User: Which surface of this target does the binder cover? The target is a bacterial ABM domain-containing protein, and the binder is an 83-residue minibinder.
Target sequence: MSIEVMIKRKIMQGPQARSLVPLILQLRALATYQPGYISGRTLYNVENPEDCLVVSEWQSLEHWYSWMKSDKRAEIQSKVDELTGEQTVYSIYAPIVEKG
Starting binder sequence: NEEEKKREVDKMIRELFDLMLYVQDSRFSAKEIEQKLKELEAAQKEGEEFFEKNPDDDVKQLLEIAEQVKEGLKKLKERLAAQ

Here is the predicted structure of the unmutated complex.
């Protein structure tokens, strides 16, 4: 069963954005390469543009947890959280009902 | 001058970032991903030519990341085409 993972993080503007940019691009590129990755889309909150949301799709919860547990992801993600001063928030959703 | 060079470097970095974020932001079919790969390759060539004239460690880092972005997009295209 495919799942939706909502990844919520702060992407600030100005000089700090230059240090953050390569890390975010690298995280996405590595995720795209992972087994079970389906798609991703980055959105910003129009009322607060530093509030960013990635909507990603994975083939299964197990594929997502394999990515989440990887050392390379953790290394890069910790640098992101340190730069933003916040922890990235993950929310995992599955369809309530599938209609045929 | 040095100030103009710094502004041109910052512009190149922003253009590479915006494009790489855009091409990874997929609701794309396998055919659309092929087009995005061509756009990224063109931007890489432009960035490499810029780097030869204006060496900068941040530009170099983004060009290296562009290879990772391409690898990921190729993999995604293969998975979509297999469906």
């Amino acid at each position: 069963m495919s799942i939706e993972v909502m990844i919520k993080r702060k992407i600030m503007q100005g000089p700090q954005a230059r240090s953050l940019v390569p890390l975010i691009l690298q995280l996405r590129a590595l995720a795209t390469y992972q087994p079970g990755y389906i798609s991703g889309r980055t959105l910003y909150n129009v009322e607060n543009p530093e509030d960013c949301l990635v909507v990603s799709e994975w083939q299964s919860l197990e594929h997502w947890y394999s990515w989440m547990k990887s050392d390379k992801r953790a290394e890069i993600q910790s640098k992101v959280d340190e730069l933003t001063g916040e922890q990235t928030v993950y929310s995992i959703y599955a369809p309530i009902v599938e209609k045929g | 001058n040095e100030e103009e060079k710094k502004r041109e470097v910052d512009k190149m970095i922003r253009e590479l970032f915006d494009l790489m974020l855009y091409v990874q932001d997929s609701r794309f079919s396998a055919k659309e991903i092929e087009q995005k790969l061509k756009e990224l390759e063109a931007a890489q060539k432009e960035g490499e030519e810029f780097f030869e004239k204006n060496p900068d460690d941040d530009v170099k880092q983004l060009l290296e990341i562009a290879e990772q972005v391409k690898e990921g997009l190729k993999k995604l295209k293969e998975r979509l085409a297999a469906q």

Model: It covers one face of a target helix, the turn after it and the edge of a nearby strand. The helix offers greasy V21, P22 and L25 between two positive charges, R18 and R28. The turn, T32 to Y37, exposes backbone, and the strand, I38 to T42, has acidic E57 close by. In the starting model, the binder's helix 1 lays F17 and M20 on the greasy strip, while its D10 pairs with target R18. The loop after helix 1 places D25 against target R28 and S26 against G40. Helix 3 sets L62 and I65 on P22, and its R79 reaches the turn. Structures and outcomes here all come from computation; nothing has been measured in a binding experiment. A candidate's swaps are carried forward only if it is predicted to beat the running best.

User: Start with helix 3: V69→A, K75→F and R79→L together. V69 lies lightly near target A29, K75 rests on Y33, and the R79 side chain hydrogen-bonds to the backbone of T32, Q34 and Y37. Predict the consequence for target engagement.

Model: Probably much weaker engagement, so the starting design remains the running best. The model finds no reliable placement for this candidate, which leaves no new contacts to read. One likely factor is that leucine cannot make the hydrogen bonds of R79, but the three swaps are not separated.

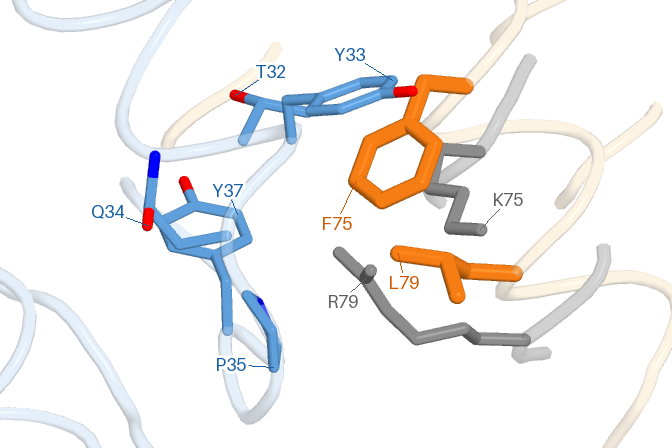
The R79→L and K75→F swaps, laid onto the earlier pose, with old side chains gray, new ones orange and target residues T32, Y33, Q34, P35 and Y37 blue. In every panel, a dashed line is a polar contact in that particular model; a bond that most other predictions lack is treated as absent in the text.

User: Evaluate F17→Y with R79→E: better binder, worse binder, or equivalent? F17, on helix 1, sits on target V21 and L25; R79 holds the turn's backbone as before.

Model: Worse binder, by prediction, and the running best stands. Y17 keeps both of F17's contacts, while E79 has no steady contact with the target. I65 gains a contact with Q26. The lost hydrogen bonds at 79 probably matter, though the pair was only tried together.

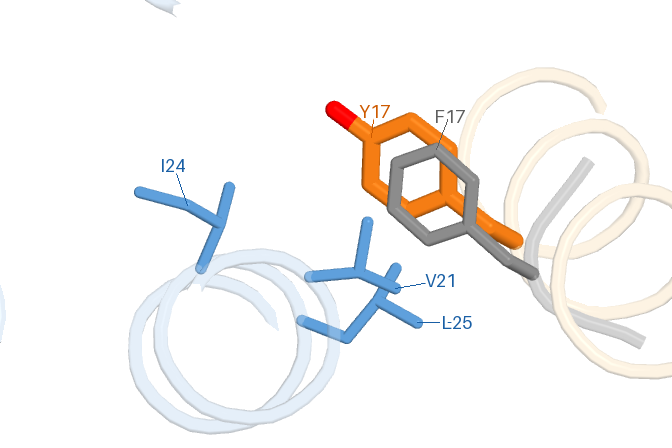
The F17→Y swap, with target residues V21, I24 and L25.

User: Next, F28→R in the loop and Q68→L on helix 3. F28 has no steady contact, and Q68 only grazes target Q26 and A29. Is this candidate expected to keep, gain or lose binding to the target?

Model: It is likely to gain binding, so both swaps are carried forward. In the model, R28 forms a salt bridge with target E57 and lies against I38, while L68 settles on Q26 and A29. Opposite charges at 28 and a greasier side chain at 68 plausibly both help, but their shares are unknown.

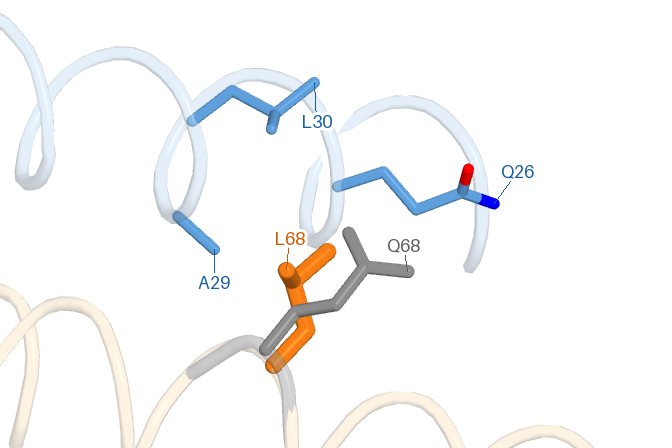
The Q68→L swap, with target residues Q26, A29 and L30.

User: Hypothetically, would V69→Q make this binder worse at binding the target or better? V69 has only slight contact with target L25 and A29.

Model: Better, and by a large predicted margin; Q69 joins the running best. It now rests on A29. Elsewhere, L21 gains V21 and the S26 side chain hydrogen-bonds to the backbone of G40, though L68 loses Q26 and A29. Those modest changes don't fully explain so large an effect.

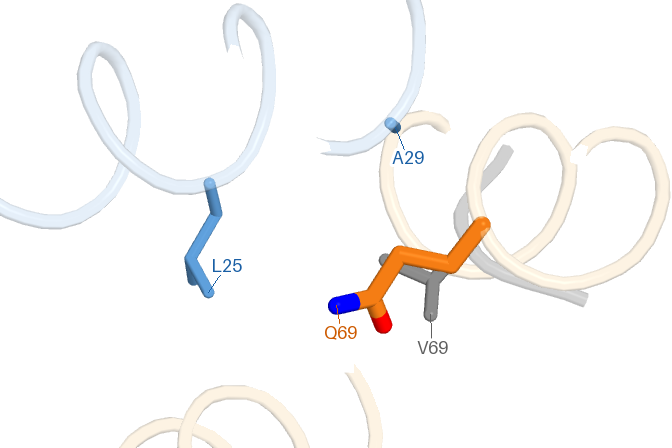
The V69→Q swap, with target residues L25 and A29.

User: Now three at once: L21→V, R28→I and R79→S. L21 packs against target V21 and L25, R28 pairs with E57 and touches I38, and R79 bonds to the turn's backbone. Predict the consequence for target engagement.

Model: Probably far weaker engagement; none of the three is kept. V21 on the binder merely grazes L25, and neither I28 nor S79 has a steady contact. The candidate gives up greasy bulk, a charge pair and several hydrogen bonds, a likely cause in sum, though no single swap can be blamed.

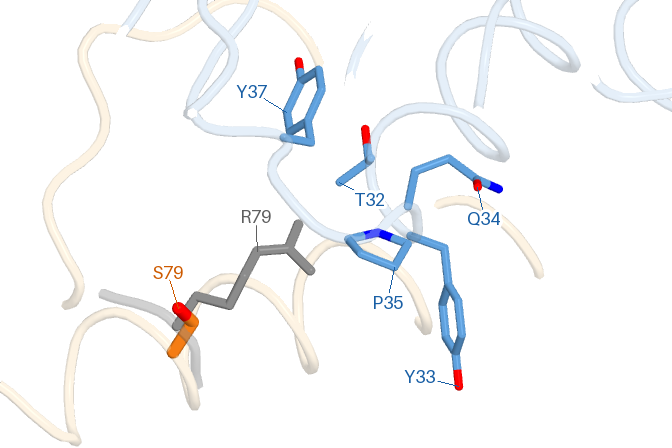
The R79→S swap, with target residues T32, Y33, Q34, P35 and Y37.

User: Evaluate Q69→V with L76→A: better binder, worse binder, or equivalent? Q69 rests on target A29, and L76 covers T32, Y37 and I38.

Model: Much the worse binder, as modelled, so the running best is unchanged. The binder shifts on the target, V69 is back to a slight touch on A29, and A76 reaches nothing steadily. Alanine is probably too small to replace leucine's greasy cover, but the return to valine at 69 may contribute as well.

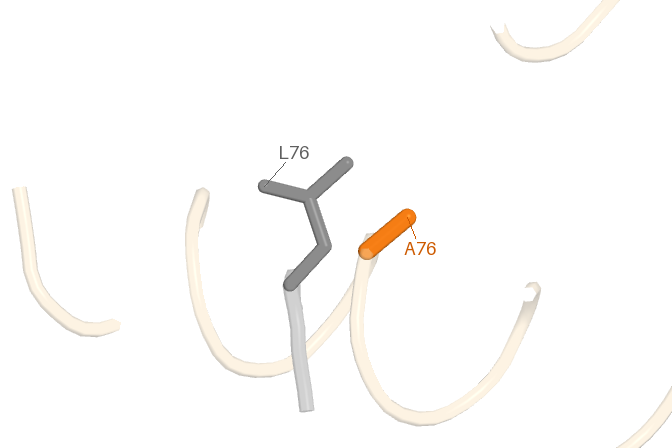
The L76→A swap, with the old binder laid onto the new pose; no target residue is close enough to be drawn.

User: What about I13→E on helix 1 with L73→W on helix 3? I13 lies against target R18, and L73 only brushes T32. Is binding expected to be kept, gained or lost?

Model: Likely lost, so neither swap is carried forward. E13 contacts V21 but shows no salt bridge with R18, and W73 does pack on T32. Meanwhile F17 leaves R18, V21 and P22 for L25. A charged side chain against greasy V21 is a plausible drawback, with W73's part unresolved.

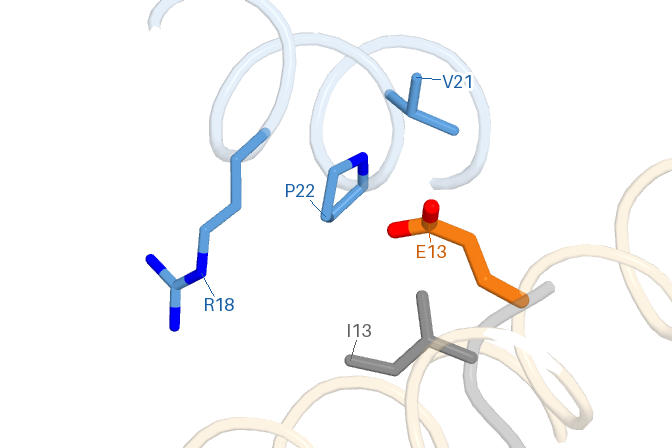
The I13→E swap, with the old binder laid onto the new pose and target residues R18, V21 and P22.

User: Hypothetically, would M20→Q, alone, leave this binder worse at binding the target or better? M20 packs on target L25 from helix 1.

Model: Worse, by a large predicted margin, and M20 stays. Q20 actually adds contacts: its side chain hydrogen-bonds to the backbone of L25 and also touches R28. The contact list therefore doesn't explain the loss. One possibility is the cost of placing a polar side chain on a greasy patch.

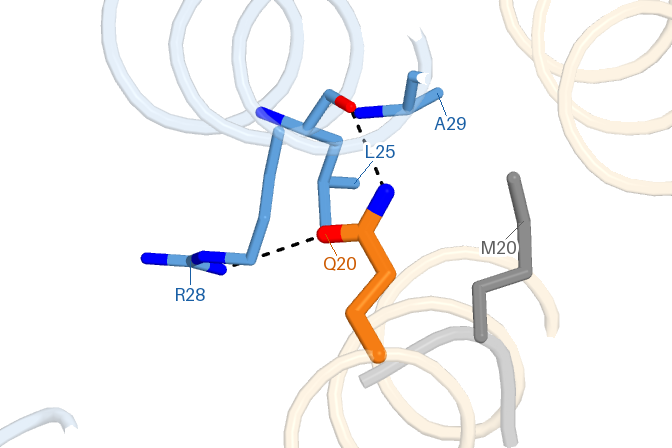
The M20→Q swap, with the old binder laid onto the new pose and target residues L25, R28 and A29.

User: Next come F17→L, S26→N and E71→Q. F17 touches target R18, V21 and P22; S26 bonds to G40 through both backbone and side chain; E71 is only lightly near Y33. Predict the consequence for target engagement.

Model: Probably stronger engagement, so all three are carried forward. N26 keeps the backbone pairing with G40, and its side chain hydrogen-bonds to the backbone of I38 and G40 while resting on S39. L17 keeps only P22, and Q71 changes little. The extra bonds from asparagine are a likely contributor, but the swaps weren't separated.

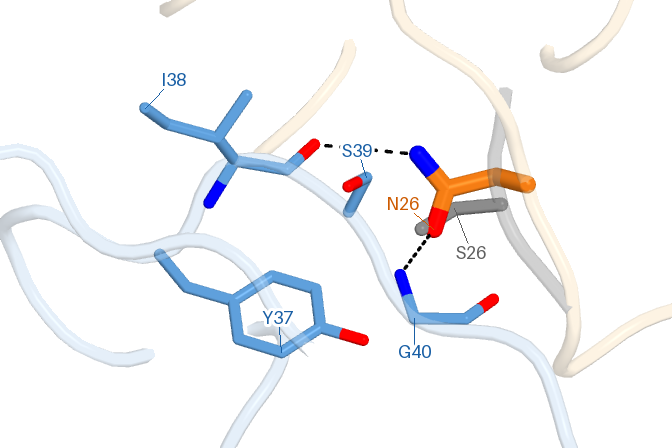
The S26→N swap, with target residues Y37, I38, S39 and G40.

User: Evaluate R27→A: better binder, worse binder, or equivalent? This loop residue has just a faint contact with target S39.

Model: Worse binder, according to the prediction, and R27 stays. A27 touches nothing steadily, but the larger changes are next door: R28 loses both I38 and its salt bridge with E57. L68 also leaves L30, while Q24 gains a hydrogen bond to T42. The lost charge pair probably costs binding; why this swap disturbs it isn't shown.

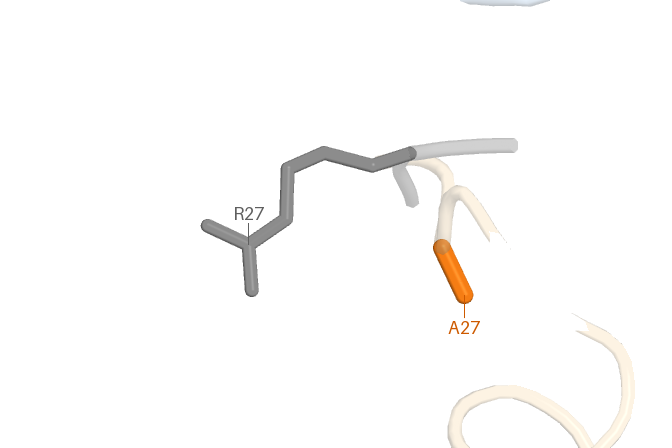
The R27→A swap, with the old binder laid onto the new pose; no target residue is close enough to be drawn.

User: And L21→Q by itself? L21 packs on target V21 and L25. Is the variant expected to keep, gain or lose binding?

Model: It is likely to lose a great deal of binding, so L21 is retained. Q21 has no steady contact, and the whole binder shifts. D25 loses its salt bridge with target R28, and K6 ends up near R18, positive beside positive. Glutamine's polarity probably suits this greasy strip poorly.

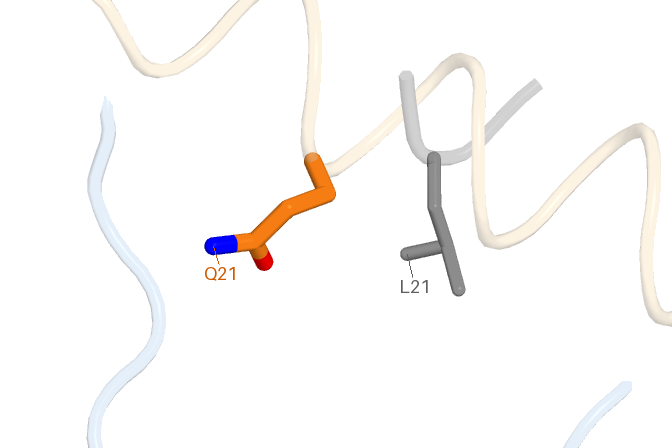
The L21→Q swap, with the old binder laid onto the new pose; no target residue is close enough to be drawn.

User: Hypothetically, would S29→T in the loop plus L80→K near the end of helix 3 give a worse binder for this target or a better one? Neither old residue has a steady target contact.

Model: Worse, the model predicts, and the running best holds. K80 does gain a hydrogen bond to the backbone of I38, while T29 still touches nothing. But N26 gives up its I38 bond and its contact with S39 for a bond to Y37, so the new bond may merely replace an old one.

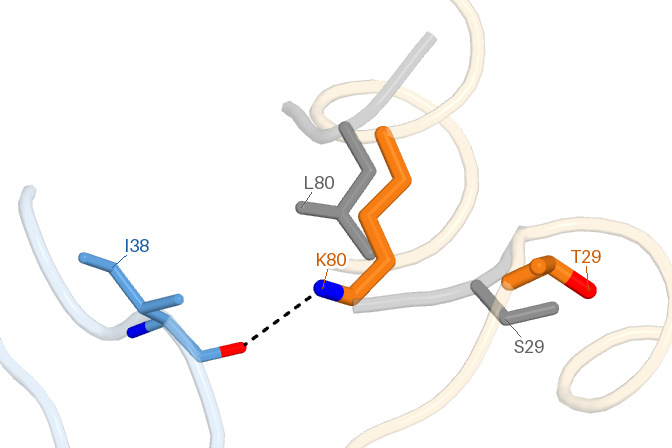
The L80→K and S29→T swaps, with target residue I38.

User: Take L17→T, S29→T and N54→Y. L17 packs on target P22; S29 and N54 make no steady contact. Predict the consequence for target engagement.

Model: Probably far weaker engagement, and all three are dropped. T17 only skims V21, T29 and Y54 remain without contacts, and Q24 comes off L25. Threonine is smaller and more polar than leucine, a plausible handicap beside P22, though the other two swaps could also contribute.

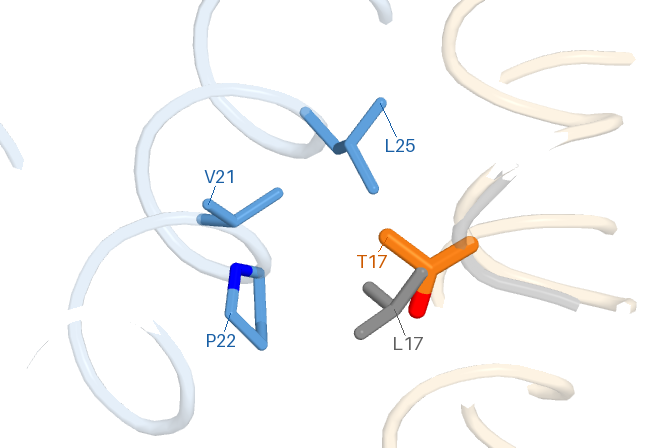
The L17→T swap, with target residues V21, P22 and L25.

User: Evaluate L17→T again, now with N1→S and L80→K: better binder, worse binder, or equivalent? L17 still covers target P22, and N1 and L80 touch nothing steadily.

Model: Worse binder, as predicted, so the running best is unchanged. T17 again has only slight contact with V21. K80 bonds to the backbone of I38, but N26 loses that partner and S39, and S1 adds nothing. Less greasy cover at 17 is again a reasonable suspect, not an isolated cause.

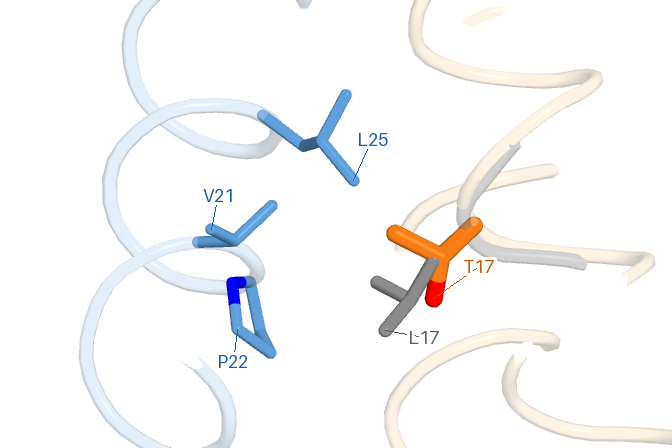
The L17→T swap in this second combination, with target residues V21, P22 and L25.

User: D56→S changes a loop residue just before helix 3 that has no steady target contact. Is binding expected to be kept, gained or lost?

Model: Likely lost, and heavily, so D56 stays. S56 doesn't touch the target either, yet the binder shifts: L21 leaves V21 and L25, while I13 moves onto V21 and P22. The swap removes a negative charge, but the contacts don't show why that moves the binder.

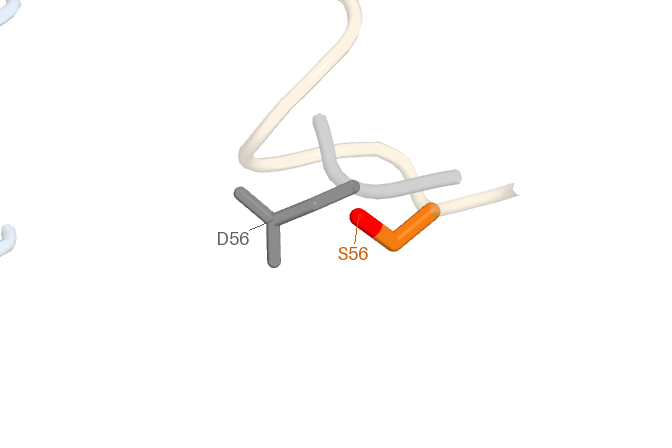
The D56→S swap, with the old binder laid onto the new pose; no target residue is close enough to be drawn.

User: Hypothetically, would L68→V make this binder worse at binding the target or better? L68 packs on target L30.

Model: Neither better nor worse, by prediction, so L68 is kept. V68 contacts both A29 and L30, while Q24 loses L25. Both side chains are greasy, which probably lets either one serve here.

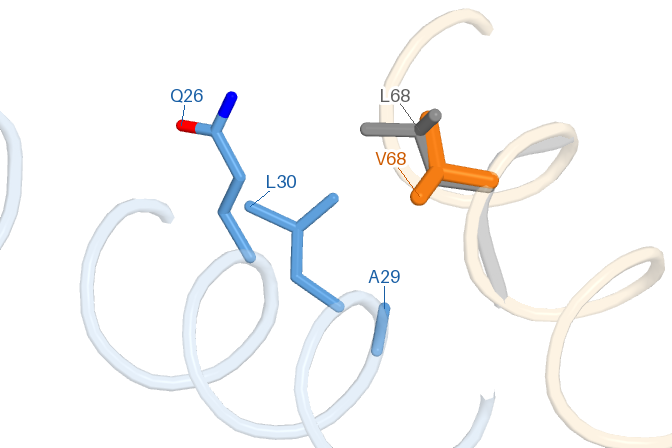
The L68→V swap, with target residues Q26, A29 and L30.

User: Now Q69→M alone. Q69 is lightly in contact with target L25 and A29. Predict the consequence for target engagement.

Model: Probably much weaker engagement, and Q69 stays. M69 still grazes A29, but the binder shifts and L21 loses V21 and L25. Methionine lacks glutamine's polar end, which may matter, although the direct contacts at 69 are too slight to explain the drop.

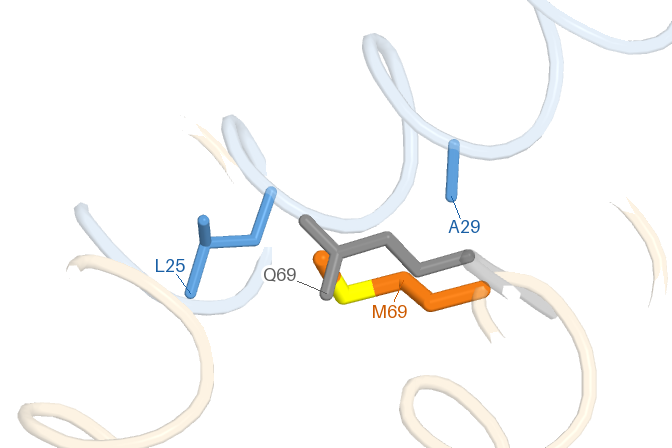
The Q69→M swap, with target residues L25 and A29.

User: Evaluate L62→Y with K75→L: better binder, worse binder, or equivalent? L62 packs on target P22, and K75 on Y33.

Model: Far worse binder, in the model's estimate; neither swap is kept. Y62 covers P22 and adds L25, L75 holds Y33, and Q69 gains A29. Only L21's contact with V21 disappears. The contacts don't account for a loss this large.

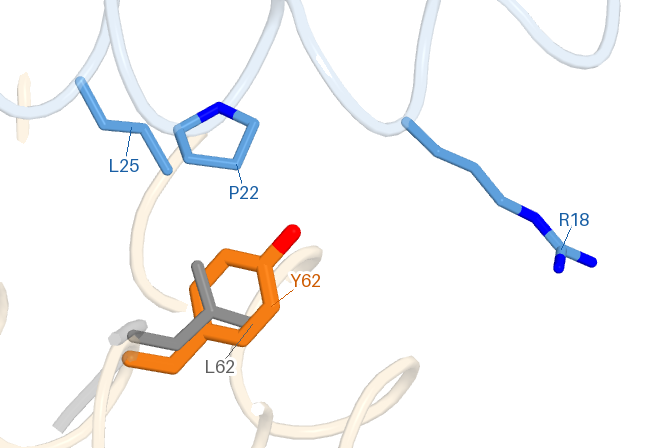
The L62→Y swap, with target residues R18, P22 and L25.

User: Consider R28→W in the loop with Q61→N on helix 3. R28 pairs with target E57 and touches I38; Q61 grazes P22. Is binding expected to be kept, gained or lost?

Model: Likely lost, so R28 and Q61 remain. W28 has no steady contact, and N61 still only grazes P22. N26 turns from I38 and S39 to Y37. Tryptophan carries no charge to pair with E57, a probable part of the loss.

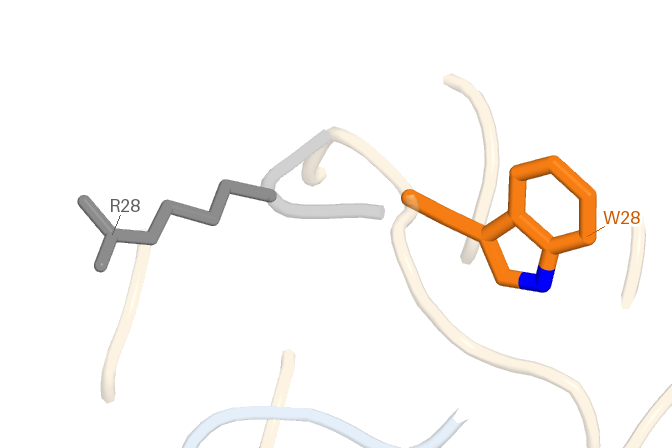
The R28→W swap, with the old binder laid onto the new pose; no target residue is close enough to be drawn.

User: So which design finishes as the best, and what does this target want from a binder?

Model: The best is the starting design with F17→L, S26→N, F28→R, Q68→L, V69→Q and E71→Q, predicted to be far better than the start.
Final binder sequence: NEEEKKREVDKMIRELLDLMLYVQDNRRSAKEIEQKLKELEAAQKEGEEFFEKNPDDDVKQLLEIAELQKQGLKKLKERLAAQ

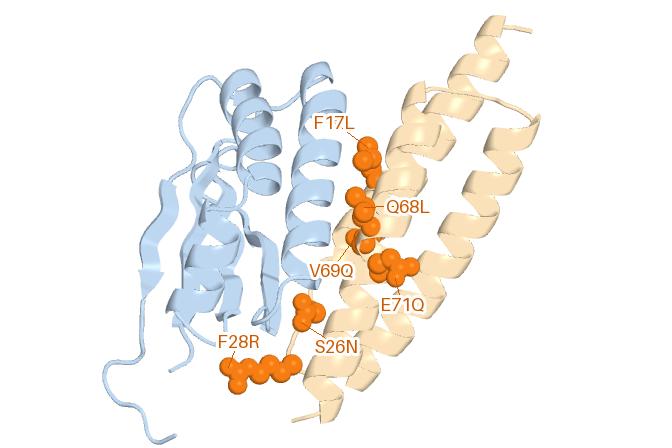
The whole final complex, with the target pale blue, the binder pale orange and the side chains that differ from the start as orange spheres.

For the target's greasy helix strip, V21, P22 and L25, the predictions favor greasy side chains on the binder's helix 1. Changing M20 or L21 to glutamine is costly on its own, and threonine at 17 appears only in losing combinations. At 68, leucine and valine look interchangeable. L62 and L76 also seem worth keeping, though their replacements were tested only alongside other swaps.

The charged spots call for opposite charges: D10 for target R18, D25 for target R28 and R28 for E57. Isoleucine and tryptophan at 28 both lose the E57 pairing, in candidates that carry other changes too. The exposed backbone wants side chains that can hydrogen-bond, such as N26 at the strand and R79 at the turn. Leucine, glutamate and serine at 79 all appear in weaker candidates, never alone.

Some positions matter beyond their visible contacts. Glutamine at 69 is favored over valine and methionine in single swaps, and R27 and D56 are best left alone, although the contacts don't fully say why. Above all, the predictions advise against judging a swap by its new contacts alone: Q20 gains a hydrogen bond and is still predicted to be a much weaker binder.